# Mutating a nanobody against LSm3

The target is U6 snRNA-associated Sm-like protein LSm3 from Hanseniaspora.

Target sequence: MSNNHTLDKKKNDLVPLDTLRLNLDMPVTVKLRDCRELRGTLQAFDNHCNLVLSDCVETVFKINDETDKIEILESNESEMLVVRGDNVLLLTT

Starting nanobody, numbered sequentially: QVQLQESGGGLVQAGGSLRLSCAASGSTLSDYHSTWYRQAPGKQREWVATMSDEGSPFYASSVEGRFTLSRDNAKNTVYLQMNSLKPEDTAVYYCNLWDKKASYWGQGTQVTVSS

Predicted complex (target, then binder):
């Protein structure tokens, strides 16, 4: 059996495929499991919820141990990114 | 020293097919994402399709169902099979090999679809 389970292993609990389809060609914000956030245009996705984003800004966050405040560690721009679906926590518009 | 050579463009009647090739030298193609863009005269460059470094294909909505990506690692070449061609597919098609650090471009291959 080519997929031995009823659910796509790369599909995140909070990002169903119908939601991705509704947001094609729209600006989205993607929160990742490793304290990063991406803002970009949703160009494409697959059945594993892997994403292609364009015109992206990546923000890396860290918690300051002395103040308990969330701080921006760095910010990066990319023309295009491929995002692994298993790293996606949340997609918002 | 990464070099990309596109080929396979030409003149075709509407409804016809072409297969574009992008052959890479100076690097291993599967270490990178491979993207096809196209640009028609007087228009902005348009994303067409991307093959991830892991081999997953993605397509723009305008070409999905008509265009198919494939990759031959032994020949270090990515292909774009273009079926059911329309006059609006007329453009110069560019191959782009990229990751977070680097981006390489070919010279382009002309595709012209007559009605």
């Amino acid at each position: 059996m080519s997929n031995n389970h009823t659910l796509d292993k790369k599909k995140n609990d909070l990002v169903p495929l119908d939601t991705l389809r509704l947001n094609l060609d729209m600006p989205v914000t993607v929160k990742l499991r490793d304290c990063r956030e991406l803002r970009g245009t949703l160009q494409a996705f697959d059945n594993h919820c892997n994403l292609v984003l364009s015109d992206c800004v990546e923000t890396v966050f860290k918690i300051n141990d002395e103040t308990d405040k969330i701080e921006i560690l760095e910010s990066n721009e990319s023309e295009m990114l491929v995002v692994r679906g298993d790293n996606v926590l949340l997609l918002t518009t | 020293q990464v070099q990309l050579q596109e080929s396979g463009g030409g003149l075709v009647q509407a409804g016809g097919s072409l297969r574009l090739s992008c052959a890479a030298s100076g690097s291993t193609l599967s270490d990178y994402h491979s993207t096809w863009y196209r640009q028609a005269p007087g228009k902005q460059r348009e994303w067409v399709a991307t093959m991830s470094d892991e081999g997953s294909p993605f397509y723009a909505s305008s070409v999905e169902g008509r265009f198919t990506l494939s990759r031959d690692n032994a020949k270090n070449t990515v292909y774009l099979q273009m079926n059911s061609l329309k006059p609006e597919d007329t453009a110069v098609y560019y191959c782009n090999l990229w990751d977070k650090k680097a981006s390489y471009w070919g010279q382009g291959t002309q595709v012209t679809v007559s009605s």

All structures and outcomes here are computed predictions, not laboratory measurements.

## W98A and K100R

Where does this CDR3 double mutant stand against the starting design?

Result: Ahead in predicted binding, so it becomes the baseline. Ala98 gives up tryptophan's contacts with target Met80, Leu81 and Val82. Arg100 keeps lysine's salt bridge to target Glu58 and trades contact with Leu81 for packing against Arg36, despite their like charges. Binder Trp47 also gains target Val52. This candidate alone cannot separate the two mutations.

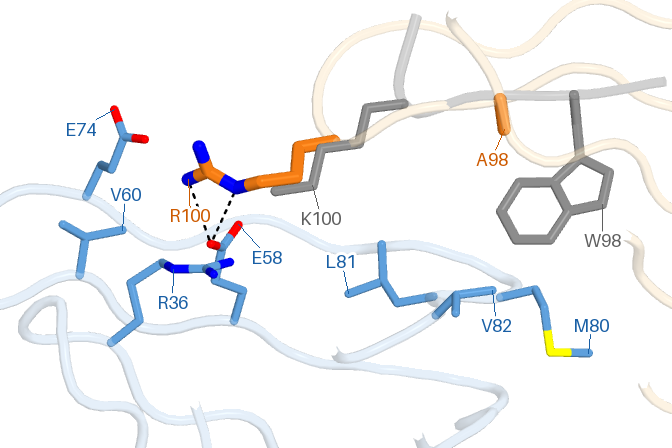
W98A and K100R near target Arg36, Glu58 and Met80 to Val82, with old side chains gray, new ones orange and target residues blue. In every panel, a dashed line is a polar contact in that particular model; some don't hold up in repeat predictions, and the text doesn't count them.

## S52N

How does S52N, in CDR2, affect the bound state?

Result: The modelled complex is strongly destabilised. Ser52 only grazes target Val82, and with asparagine no reliable pose emerges. A polar amide may suit that hydrophobic neighbour poorly.

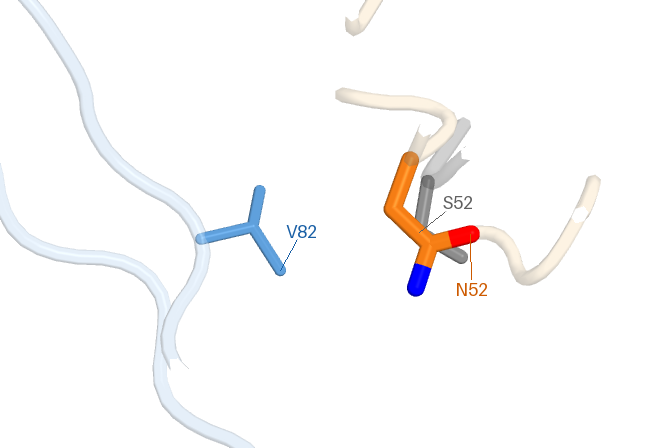
S52N beside target Val82.

## S52T

Does S52T raise affinity, lower it or leave it alone?

Result: Predicted affinity falls sharply. Threonine's extra methyl group turns a glancing touch on target Val82 into packing, so the contacts do not explain the loss.

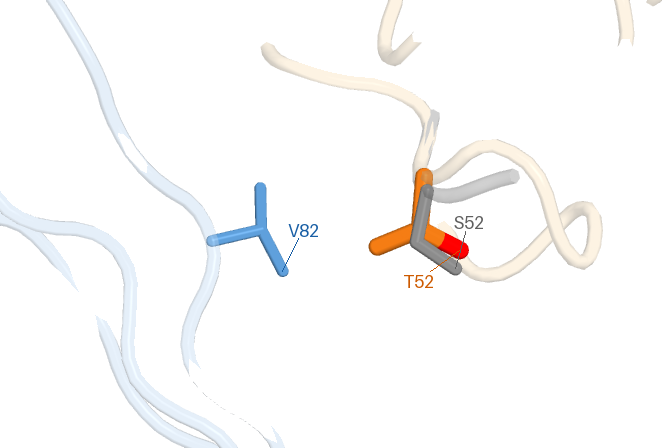
S52T beside target Val82.

## S52T, S56R and F58P

Where does this CDR2 triple mutant rank?

Result: Far behind the baseline in predicted binding, with no dependable pose. Ser56 has no stable contact to lose, but proline removes the Phe58 ring that lies across target Ala44, Phe45, Asp46, Asn50 and Val52. That could be costly, though S52T already does badly alone.

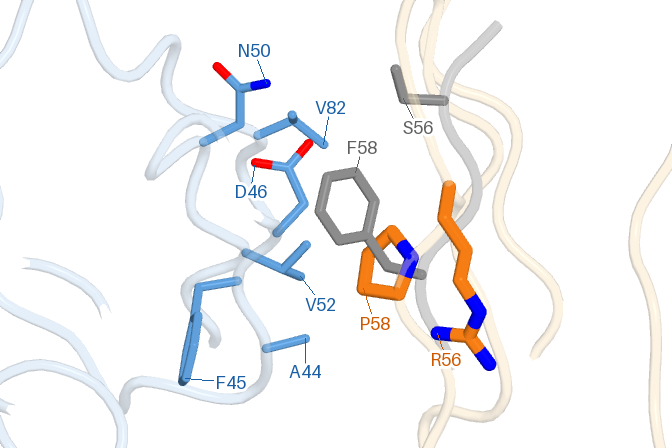
F58P and S56R, overlaid on the baseline pose near target Ala44 to Asp46, Asn50 and Val52.

## R100K

What does restoring lysine do to the complex?

Result: It is predicted to be much less stable. Lys100 still pairs with target Glu58, but sits near Arg36 without packing against it. Arginine's flat guanidinium group can stack on another arginine, which may explain why positive charge alone falls short in this Ala98 background.

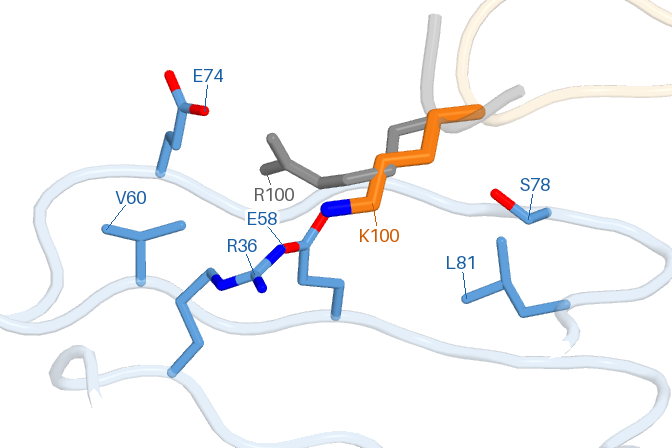
R100K among target Arg36, Glu58 and Glu74.

## S52W

Which way does S52W move affinity?

Result: Upward in the prediction, making this the baseline. The large indole reaches target Asn50, Val82, Val83 and Arg84, and the pose shifts. Binder Thr50 and Phe58 gain Val82, while His33 loses it. Binder Trp47 trades packing on target Gln43 and Met80 for a backbone hydrogen bond with Gln43. Bulk is therefore unlikely to be the trouble with asparagine or threonine, and tryptophan may pay its way by covering more surface.

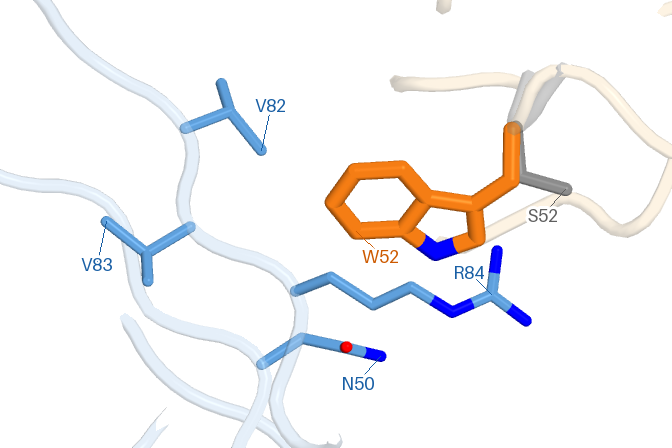
S52W near target Asn50 and Val82 to Arg84, with the old binder overlaid on the new pose.

## S56L and F58Y

How does this CDR2 pair compare with the baseline?

Result: It trails badly in predicted binding, and its placement is uncertain. Ser56 had brushed target Arg84, and Phe58 had rested on target Asp46, Asn50 and Val82. Either leucine's bulk or tyrosine's hydroxyl could disturb that fit.

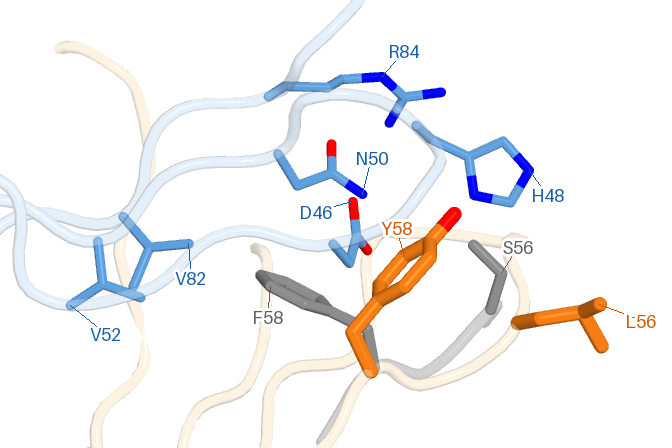
S56L and F58Y near target Asp46, Asn50, Val82 and Arg84.

## W52I and R100K

What happens to the bound state with these two mutations?

Result: It is heavily destabilised in the model, with no trustworthy pose. Isoleucine replaces the broad ring covering target Asn50 and Val82 to Arg84. Lysine replaces an arginine that here packs against target Arg36 and pairs with Asp34. R100K was harmful earlier, so isoleucine's share is unclear.

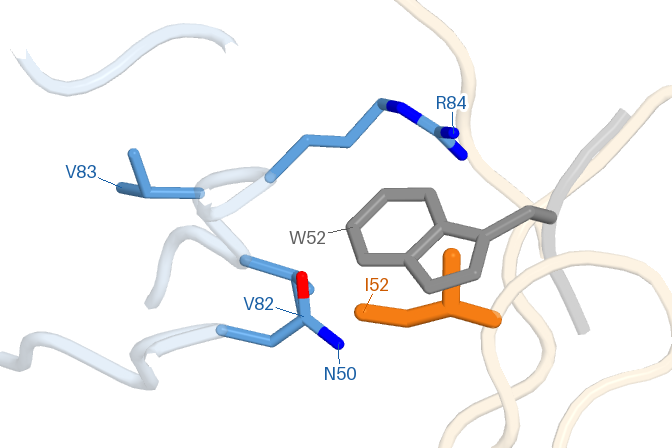
W52I near target Asn50 and Val82 to Arg84.

## T50I, W52S and A102V

Does this combination add to affinity or subtract from it?

Result: Predicted affinity rises, and all three mutations enter the baseline. Binder Thr50 touched only target Val82, whereas Ile50 spans target Val52, Met80 and Val82, a good hydrophobic match. Ser52 keeps only Val82, and CDR3 position 102 makes no lasting contact before or after.

The pose shifts again. Binder His33 now hydrogen-bonds to the target's Met80 backbone and packs against Leu81 and Val82. Binder Trp47 loses its backbone bond with Gln43 and its contact with target Val52, and Phe58 leaves target Asn50. Ile50 is a plausible contributor, but is never tested alone.

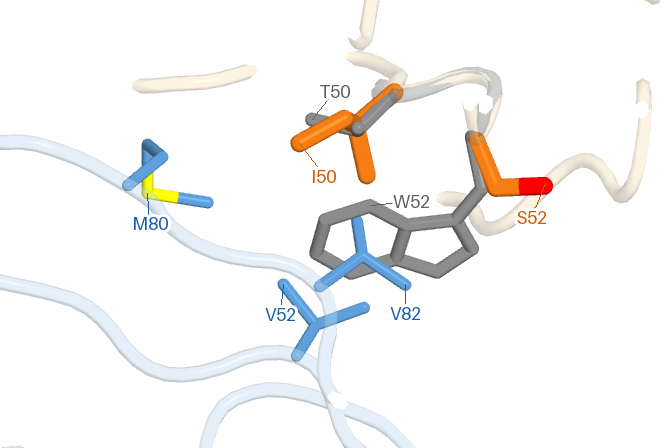
T50I and W52S near target Val52, Met80 and Val82, with the old binder overlaid on the new pose.

## E54D and R100D

Where do two aspartates leave this candidate?

Result: Well behind in predicted binding, without a credible pose. Binder Arg100 had formed salt bridges with target Glu58 and Glu74, which would probably repel aspartate. Shortening CDR2's Glu54 may also strain its bridge to target Arg84.

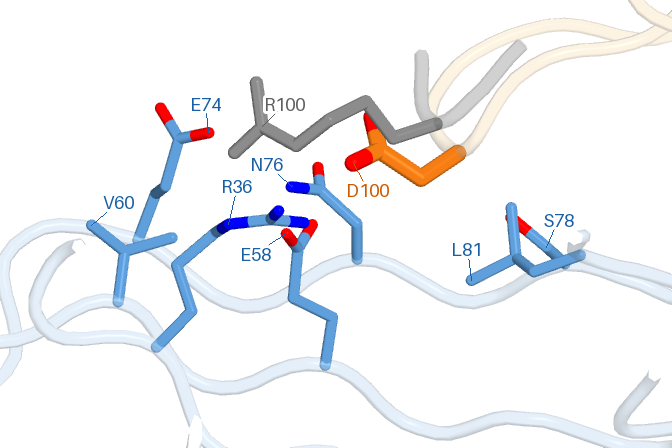
R100D, overlaid on the baseline pose near target Arg36, Glu58 and Glu74.

## F58L

How does the complex respond to F58L?

Result: Its computed stability drops steeply. Leucine still touches target Ala44, Phe45, Asp46 and Val52, but misses Val82. Binder Trp47 gains target Val52, yet His33 loses its hydrogen bond and Lys101 leaves target Asn76. The aromatic ring seems to help seat the whole binder.

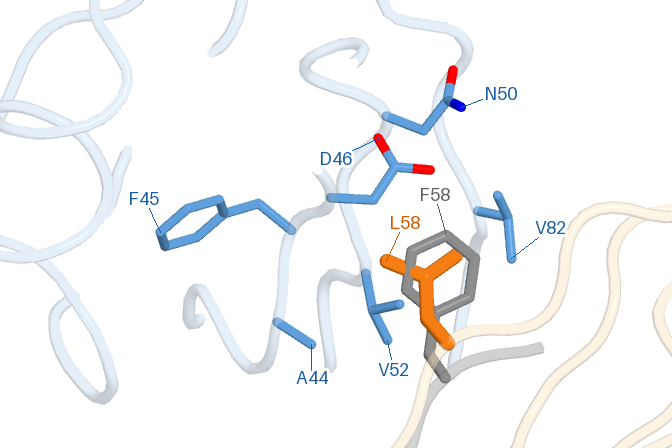
F58L near target Ala44 to Asp46, Val52 and Val82.

## H33D, F58R and R100Y

What do these mutations, one in each CDR, mean for affinity?

Result: A large predicted loss, with no settled pose. Asp33 and Arg58 bring charges to sites that packed against target Val82, while Tyr100 cannot form arginine's salt bridges. Any of these could contribute.

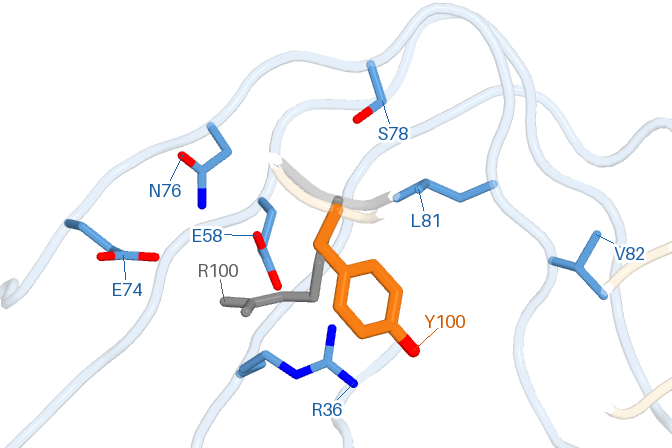
R100Y, overlaid on the baseline pose near target Arg36, Glu58 and Glu74.

## H33V and E54Q

Is this pair ahead of the baseline, behind it or level?

Result: Far behind in predicted binding, and the model cannot place it reliably. Valine's side chain cannot replace histidine's hydrogen bond to target Met80, and neutral glutamine cannot form a salt bridge with target Arg84. Their separate costs are unknown.

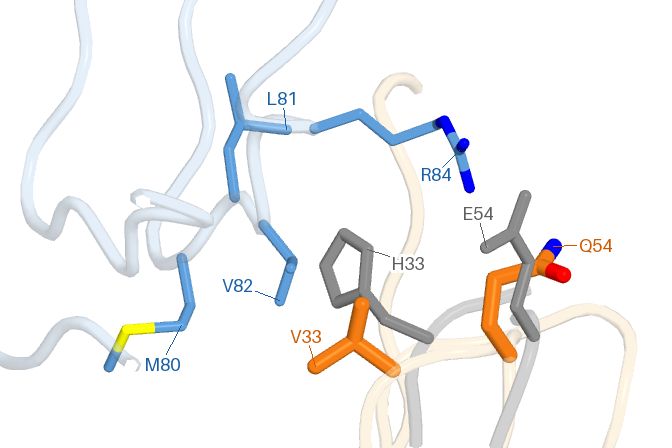
H33V and E54Q near target Met80 to Val82 and Arg84.

## K101H

What is the impact of K101H, in CDR3, on the bound state?

Result: Predicted stability is about the same, and the baseline keeps lysine. Lys101 pairs with target Glu74 and packs against Asn76, while histidine merely skims both. Binder Trp47 also loses target Ala44. These contacts appear dispensable, perhaps because Arg100 also engages Glu74.

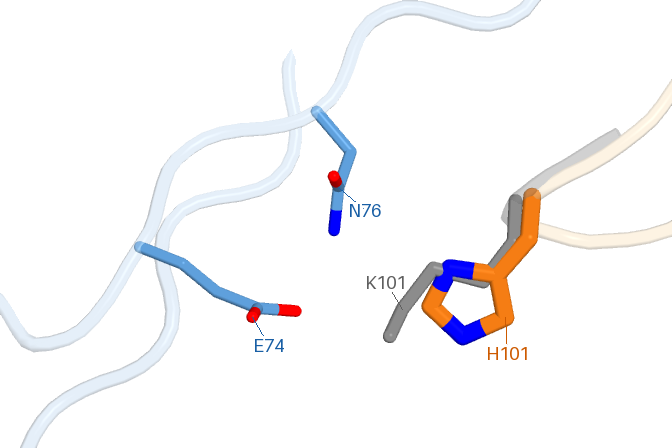
K101H beside target Glu74 and Asn76.

## F58L and R100Q

Is this pair affinity-enhancing, reducing or neutral?

Result: Strongly reducing in the prediction, with no clear pose. F58L is already costly alone, and Gln100 lacks the charge that paired with target Glu58 and Glu74.

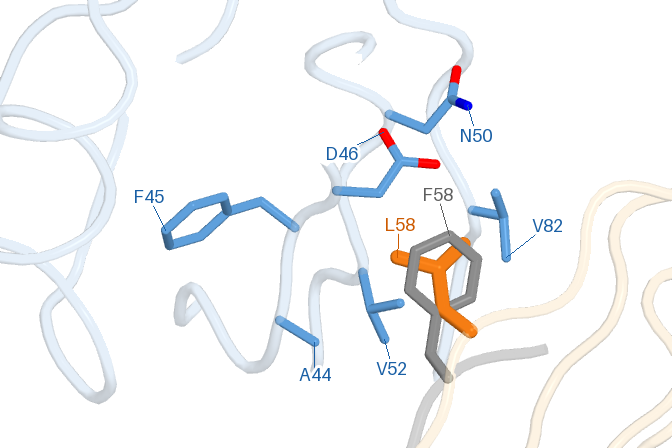
F58L near target Ala44 to Asp46, Val52 and Val82.

## H33F, F58L and R100H

Where does this triple mutant stand?

Result: Far below the baseline in predicted binding, again without a reliable pose. Phe33 keeps a ring but cannot donate histidine's hydrogen bond, and His100 is shorter than arginine and mostly neutral. With F58L present, neither effect can be isolated.

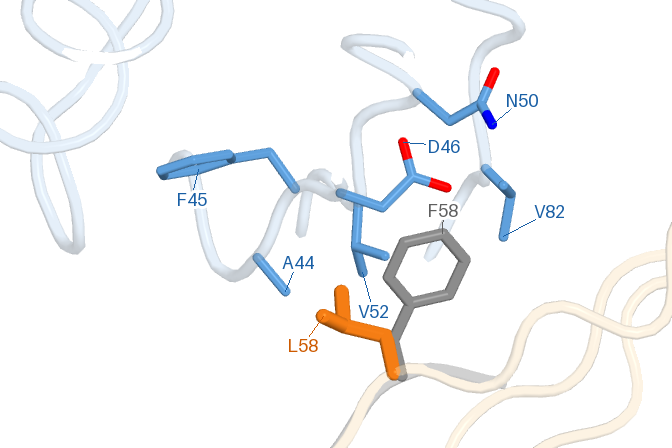
F58L, overlaid on the baseline pose near target Ala44 to Asp46, Val52 and Val82.

## What LSm3 wants from a binder

The best design carries T50I, W98A, K100R and A102V. Its predicted binding is far better than the starting nanobody's, and its interface is modelled with confidence.

Final sequence: QVQLQESGGGLVQAGGSLRLSCAASGSTLSDYHSTWYRQAPGKQREWVAIMSDEGSPFYASSVEGRFTLSRDNAKNTVYLQMNSLKPEDTAVYYCNLADRKVSYWGQGTQVTVSS

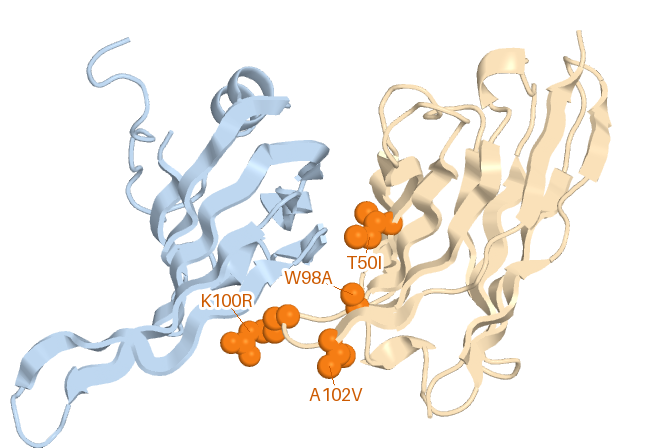
The final complex, with the target pale blue, the binder pale orange and side chains that differ from the start as orange spheres.

The predictions favor hydrophobic cover for the target's strands. Binder Ile50 meets target Val52, Met80 and Val82, while aromatic Phe58 extends across Ala44 to Asp46. His33 adds a hydrogen bond to the Met80 backbone, though it is only ever replaced alongside other residues.

Around this patch, the predictions favor matched charges: binder Arg100 with target Glu58 and Glu74, and binder Glu54 with target Arg84. In the framework, never mutated here, Arg45 pairs with target Glu79, Tyr37 and Trp105 pack against it, and Trp47 covers Gln43, Ala44 and Met80.

The clearest mutations to avoid are F58L, R100K, S52N and S52T, each predicted to be very costly alone. Binder position 52 does well with serine or, in a shifted pose, tryptophan, and position 101 tolerates histidine.